Biochemist: The target is cytokinin riboside 5'-monophosphate phosphoribohydrolase from Bacteroidota.

Target sequence: MKIAIFCSANNNIDKAYFEKTEALGRWLAKRGDDVVCGGCNIGLMECVARAAHEAGAQVVGVVPRMVEREGRSSEYLDVEILCDNLSDRKDLMLAKSDVSIALPGGIGTLDEIFSMAASATIGYHRKPVILYNIAAFWSPLVTFLDYLETQHMIRGDYRRLIQVANTLEELDCCLSRIGR

Starting minibinder: MSERERELREDILRLMEFVFDDLGEILRESRARTVRFDDGSEVIFELSPETRKALGFVFISPHGNEYYFRLRSADYNDIPVDPNKVYEAKVRRR

Backbone model:
Amino acid sequence: MKIAIFCSANNNIDKAYFEKTEALGRWLAKRGDDVVCGGCNIGLMECVARAAHEAGAQVVGVVPRMVEREGRSSEYLDVEILCDNLSDRKDLMLAKSDVSIALPGGIGTLDEIFSMAASATIGYHRKPVILYNIAAFWSPLVTFLDYLETQHMIRGDYRRLIQVANTLEELDCCLSRIGR
Amino acid sequence: MSERERELREDILRLMEFVFDDLGEILRESRARTVRFDDGSEVIFELSPETRKALGFVFISPHGNEYYFRLRSADYNDIPVDPNKVYEAKVRRR
């Protein structure tokens, strides 16, 4: 499968996020999956790229030209796609990806999660985003989405679009359903 | 959706298929600087003037739009490329 990864590009975060992200990268490669990521050489973004690449996956990075010119591209990309703006970056990361996995991250990661979910709501695709809930990082978001449901601000079941996996075993179940 | 948006989506699907499915095989088989596909798309490899290693490429879509790539893996960089060769290829059907 071709897996899009959304995550933090920040080193000053919990060490447990790095450990689980490294394990994820190796696990995806051993499954025979390939990775599409933002391609920056910092934080969980570098971590997942390195782990997947070293374990034999093809890693494609979608990197803004400014980031590449500043020498901030990961060296663990097999192919680097240069883009001019963040809108193109999201389109490139999501095109031909079978599924998206969100690791711990900030505003940029939230933007990517909700861009994917919004596109699915209007029928552009049926690809879910899976929140890999390392150390319960995404639990507050799930709680907030549940609240939005109670306020009738979400039509239908958002869990079809935004799924949660707390372990690699749960993630494997989610990915197996998409592959069908 | 505008015509611009439709072209972008078609181009992205085409170039991502090339990157994931065709790039390595085409580069190894052709060993050519320029690859022309029967759908009107084109790939032009950027070669190091000193070593002739493929450092990147430009994908020119059937719509004439250009997309730029860097090749960072030795699996691509170490394939010898003839700077004067043009290779004709067919787009694979999936």

All structures and binding outcomes here are computed, not measured.

What does the binder substitution E17→W do?

Structural biologist: E17, on the binder's first helix, only grazes target K96. Predicted affinity is lower with tryptophan, and no reliable pose emerges. Losing a negative charge near that lysine may be the cost.

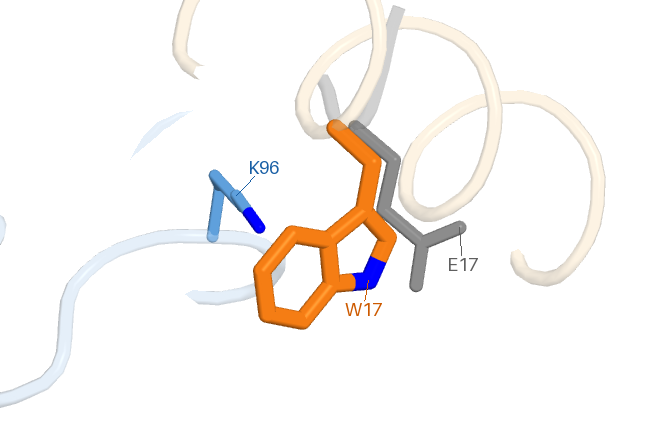
E17→W beside target K96, with the old side chain gray, the new one orange and target residues blue. Dashes in these pictures mark polar contacts in a single prediction; the text counts only contacts that most of the models share.

Biochemist: What about R70→Y?

Structural biologist: R70, on the binder's fourth strand, forms a salt bridge with target E68 and a backbone hydrogen bond with target E80. The calculation strongly disfavors this mutant, probably because neutral tyrosine cannot complement those acidic residues.

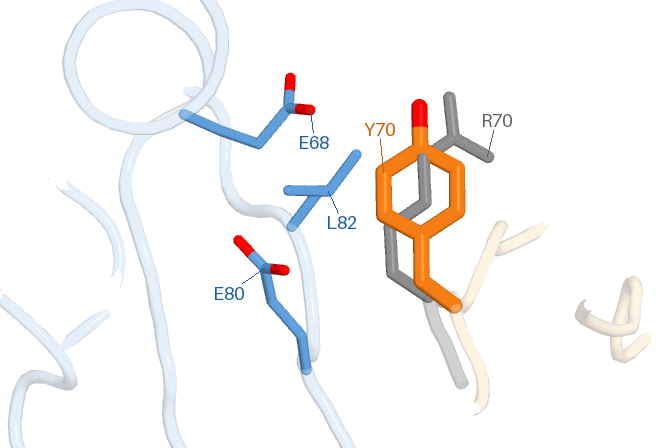
R70→Y with target E68, E80 and L82.

Biochemist: And R9→L in the first helix?

Structural biologist: Binder R9 rests against target Y124. Leucine is predicted to diminish binding greatly. Perhaps it lacks arginine's reach toward the ring, but no dependable pose shows this.

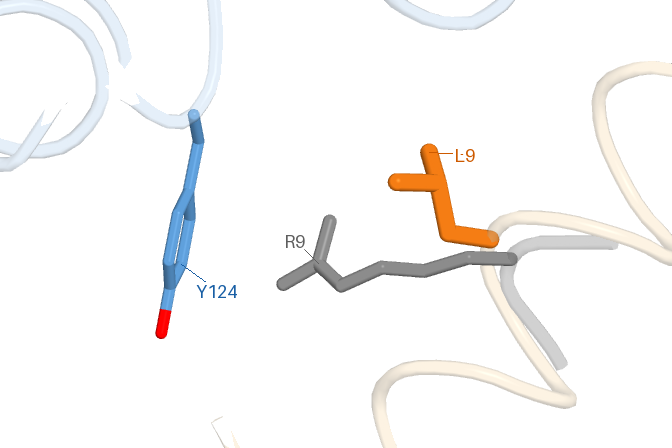
R9→L near target Y124.

Biochemist: How does E17→F fare?

Structural biologist: This replaces the glutamate that brushes target K96, and the modelled interaction gets weaker. With both aromatics disfavored, the position seems ill suited to a bulky, uncharged ring.

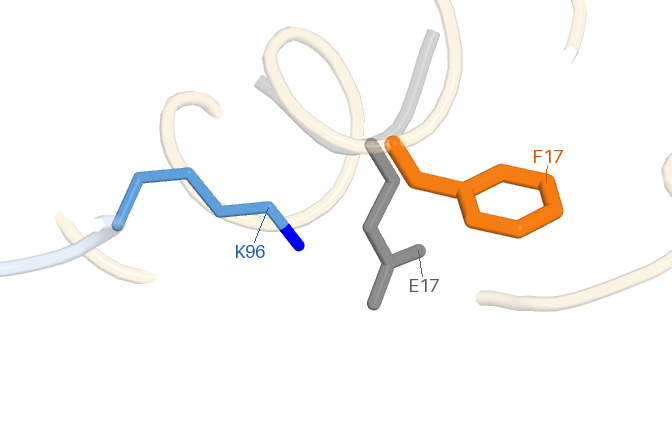
E17→F beside target K96.

Biochemist: What happens with S73→Y?

Structural biologist: Binder S73 lies in a loop against target D78. Predicted affinity is much lower. A large ring may not fit where serine sits.

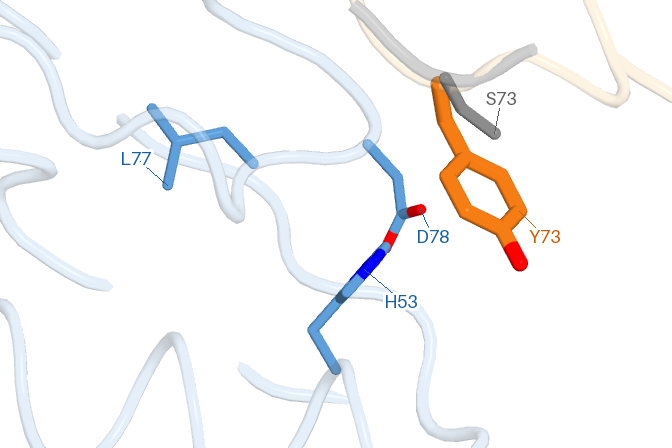
S73→Y with target H53, L77 and D78.

Biochemist: And V19→I together with T34→I?

Structural biologist: In the binder, helical V19 nestles against target V60 and V79, while T34, on the first strand, has no lasting target contact. The pair is expected to reduce affinity. Isoleucine might crowd the target valines, but neither substitution is tested alone.

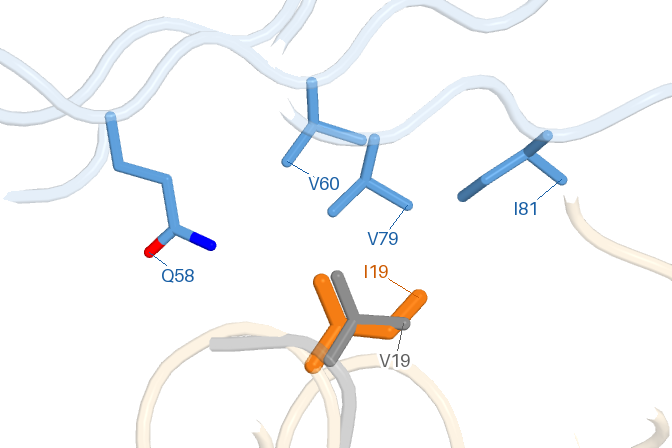
V19→I among target Q58, V60, V79 and I81.

Biochemist: What about M1→A with E17→Q?

Structural biologist: Binder M1 makes no consistent contact, and E17 skims target K96. The calculation disfavors this mutant. That fits a preference for negative charge at position 17, although M1→A could contribute.

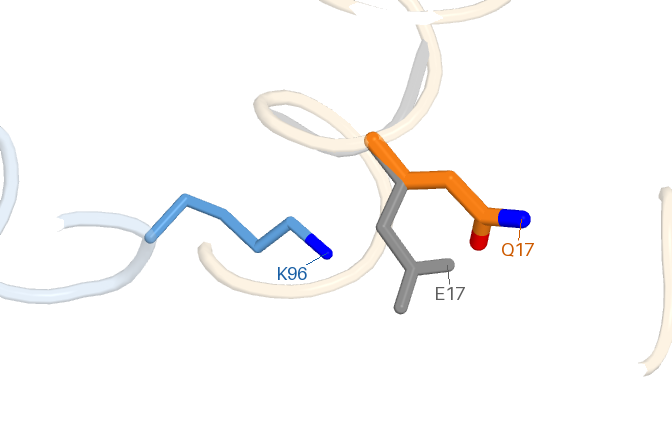
E17→Q beside target K96.

Biochemist: And L8→G with R72→Y?

Structural biologist: Binder L8 lightly touches target D88 and D91. Loop residue R72 lies against target L77, bonds to the backbone of D78 and forms a salt bridge with E80. The modelled interaction gets far weaker. Glycine could loosen the helix and tyrosine would forfeit the salt bridge, but their effects cannot be separated.

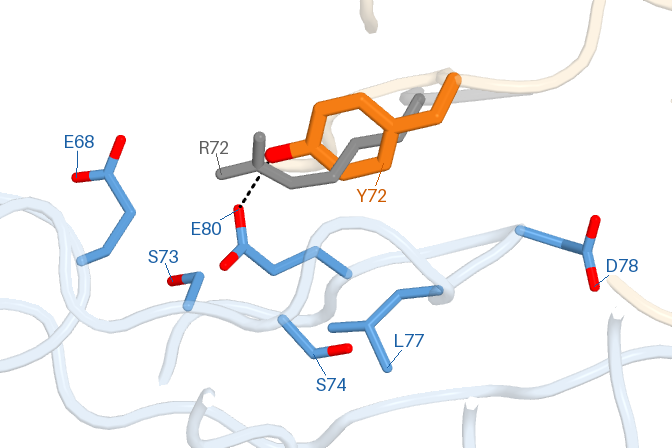
R72→Y with target L77, D78, E80 and neighbors.

Biochemist: What does F20→M do?

Structural biologist: F20, on the binder's first helix, covers target K2, D34, V36 and V60. Methionine is predicted to diminish binding. Its placement is uncertain, but such a flexible chain may be costly to hold still. The starting sequence remains the working design.

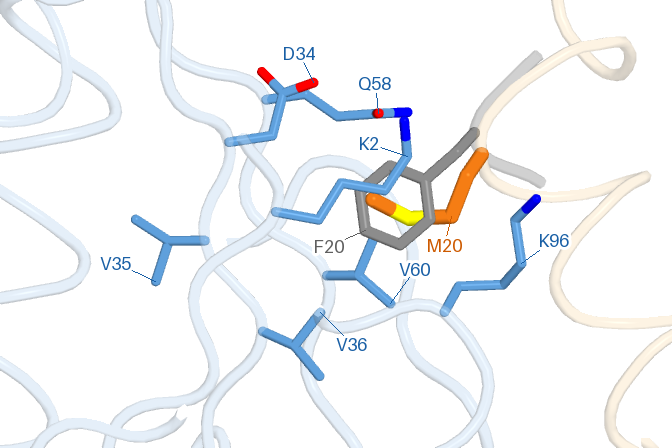
F20→M with target residues including K2, D34, V36 and V60.

Biochemist: How about L13→E with D75→R?

Structural biologist: Binder L13 leans from the helix onto target K96, while D75, in a loop, has no steady partner. Predicted affinity is higher, so both substitutions enter the working design. E13 only skims target A95 and K96, whereas R75 meets target Q58 and forms a salt bridge with D78. That new charge pair plausibly helps, though neither substitution is isolated.

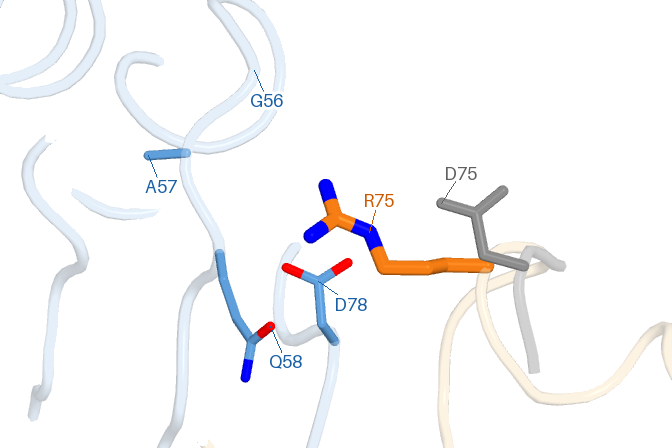
D75→R with target G56, A57, Q58 and D78.

Biochemist: And Y68→V with R75→Y?

Structural biologist: Binder Y68, on the fourth strand, touches target R65 and pairs with the backbone of L82, while binder R75 engages target Q58 and D78. This mutant is expected to reduce affinity sharply. Losing the salt bridge, the aromatic packing or both could explain it.

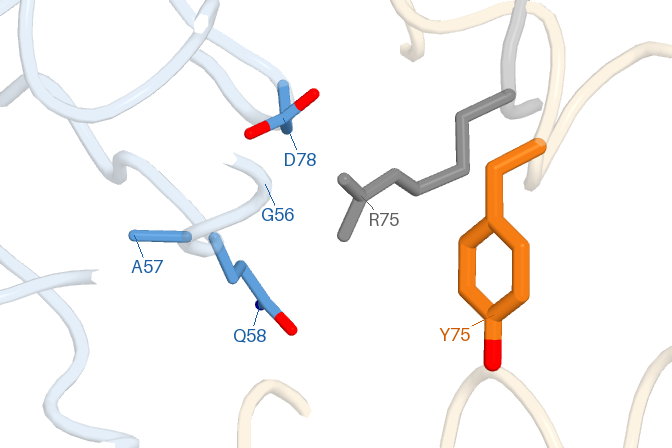
R75→Y with target G56, A57, Q58 and D78.

Biochemist: What happens with R72→K?

Structural biologist: Binder R72 contacts target L77, the D78 backbone and the E80 carboxylate. Lysine is favored by the calculation and is carried forward. It keeps those interactions and adds a hydrogen bond to the backbone of target S74, suggesting that its compact charged tip fits better.

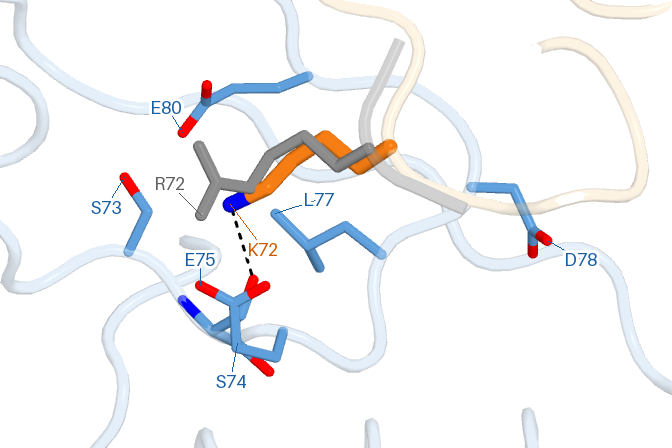
R72→K with target S74, L77, D78, E80 and neighbors.

Biochemist: And F69→Y with L71→F?

Structural biologist: Both sit on the binder's fourth strand, F69 against target I81 and L71 just reaching target D78 and V79. Predicted affinity is far lower. Added bulk, or a hydroxyl in nonpolar surroundings, may disturb the strand's fit, but either substitution could be responsible.

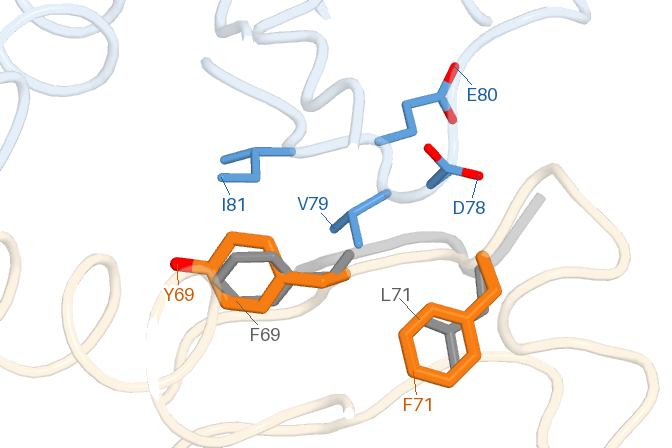
F69→Y and L71→F with target D78, V79, E80 and I81.

Biochemist: What about K72→L?

Structural biologist: Binder K72 engages target S74, L77, D78 and E80. The calculation heavily disfavors leucine. Its side chain can form neither the salt bridge to E80 nor the hydrogen bond to S74, so positive charge appears important here.

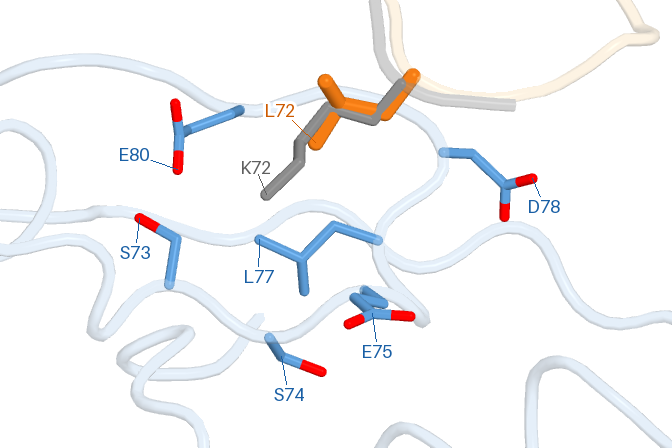
K72→L with target S74, L77, D78, E80 and neighbors.

Biochemist: How does S73→Y fare in the current working design?

Structural biologist: Binder S73 now hydrogen-bonds to target D78 as well as touching it. The modelled interaction again gets much weaker. Tyrosine's cost in both backgrounds suggests that this spot needs a small residue.

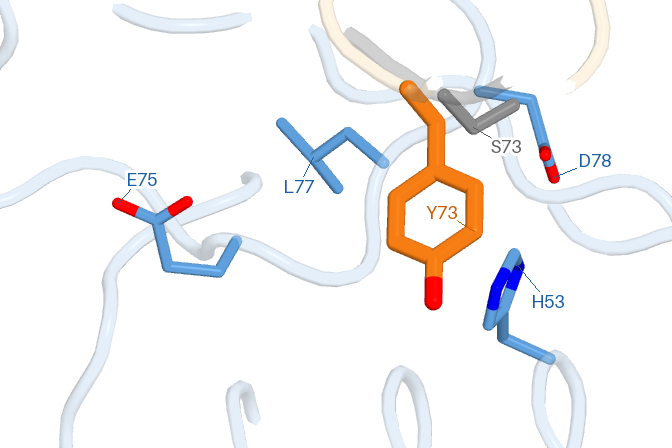
S73→Y with target H53, E75, L77 and D78.

Biochemist: And R70→Y in this background?

Structural biologist: Binder R70 still pairs with target E68 by charge and with E80 through the backbone. Tyrosine is predicted to diminish binding substantially. It lies against target E68, E80 and L82 and keeps its backbone bond, but the salt bridge disappears, as does the backbone bond between binder Y68 and target L82. Packing apparently cannot replace the charge.

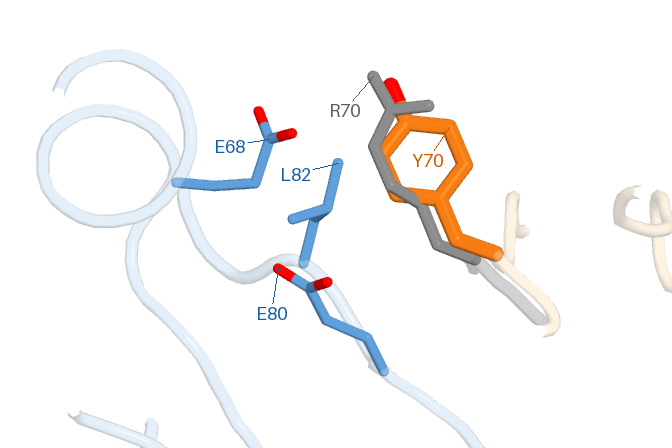
R70→Y with target E68, E80 and L82.

Biochemist: What does F20→L do?

Structural biologist: Binder F20 now touches target K2, D34, V36, V60 and K96. Leucine is expected to enhance affinity and joins the working design. It retains the contacts with K2, V36 and K96. Elsewhere, binder F69 reaches target V79 and binder R70 gains a salt bridge with target E80, although binder Y68 loses its backbone bond to target L82. Smaller than phenylalanine and less flexible than methionine, leucine may let the interface settle more comfortably.

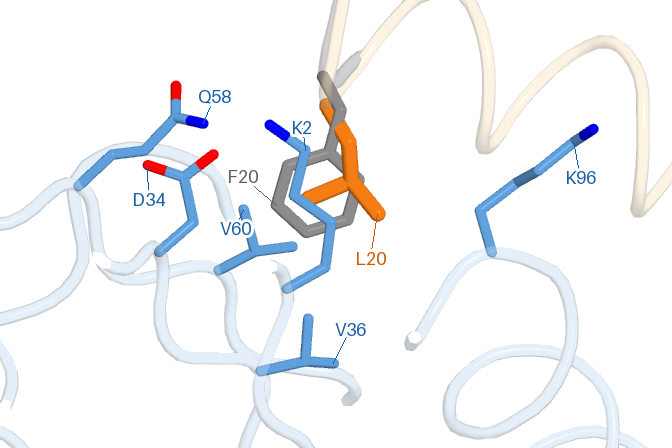
F20→L with target K2, D34, V36, Q58, V60 and K96.

Biochemist: And F69→V?

Structural biologist: Binder F69 rests on target V79 and I81. Valine is predicted to boost binding and is kept. It touches only I81, so contacts do not explain the gain, though valine's preference for strands may contribute.

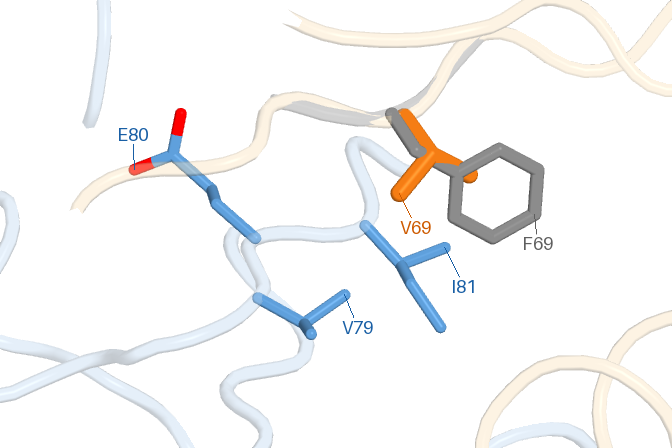
F69→V with target V79, E80 and I81.

Biochemist: Which design comes out best overall?

Structural biologist: The one carrying L13→E, F20→L, F69→V, R72→K and D75→R. Its predicted affinity is far higher than the starting design's, and its interface is modelled with confidence.

Its sequence: MSERERELREDIERLMEFVLDDLGEILRESRARTVRFDDGSEVIFELSPETRKALGFVFISPHGNEYYVRLKSARYNDIPVDPNKVYEAKVRRR

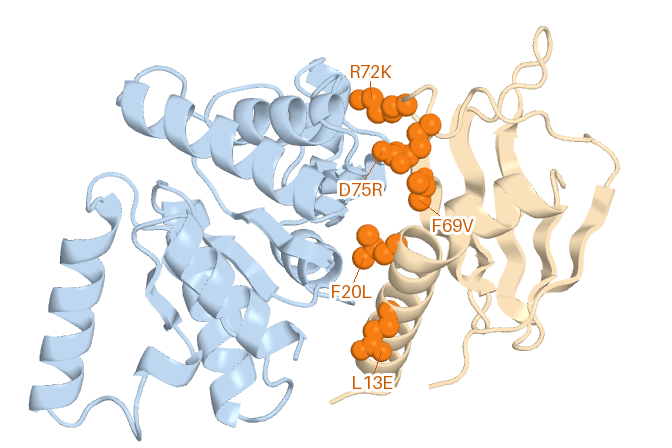
The final complex, with the target pale blue, the binder pale orange and the substituted side chains as orange spheres.

Biochemist: So what does this target want from a binder?

Structural biologist: The predictions favor nonpolar packing beside a set of charge pairs. On the binder's helix, I12 and M16 cover target L92, V19 meets target V60, V79 and I81, and L20 meets target V36. Compact, branched side chains suit binder positions 20 and 69. Acidic binder residues E17 and D21 face target K96 and K2, respectively.

Along the strand and the following loop, the calculation favors backbone pairing with target D78 and E80, supported by positive side chains: arginine at 70 for target E68 and E80, lysine at 72 for E80, and probably arginine at 75 for D78. Binder S73 and Y76 add hydrogen bonds to target D78 and Q58.

The predictions argue against trading the charge at binder positions 9, 70 or 72 for hydrophobic bulk, putting aromatic rings at 17 or 73, and using methionine at 20.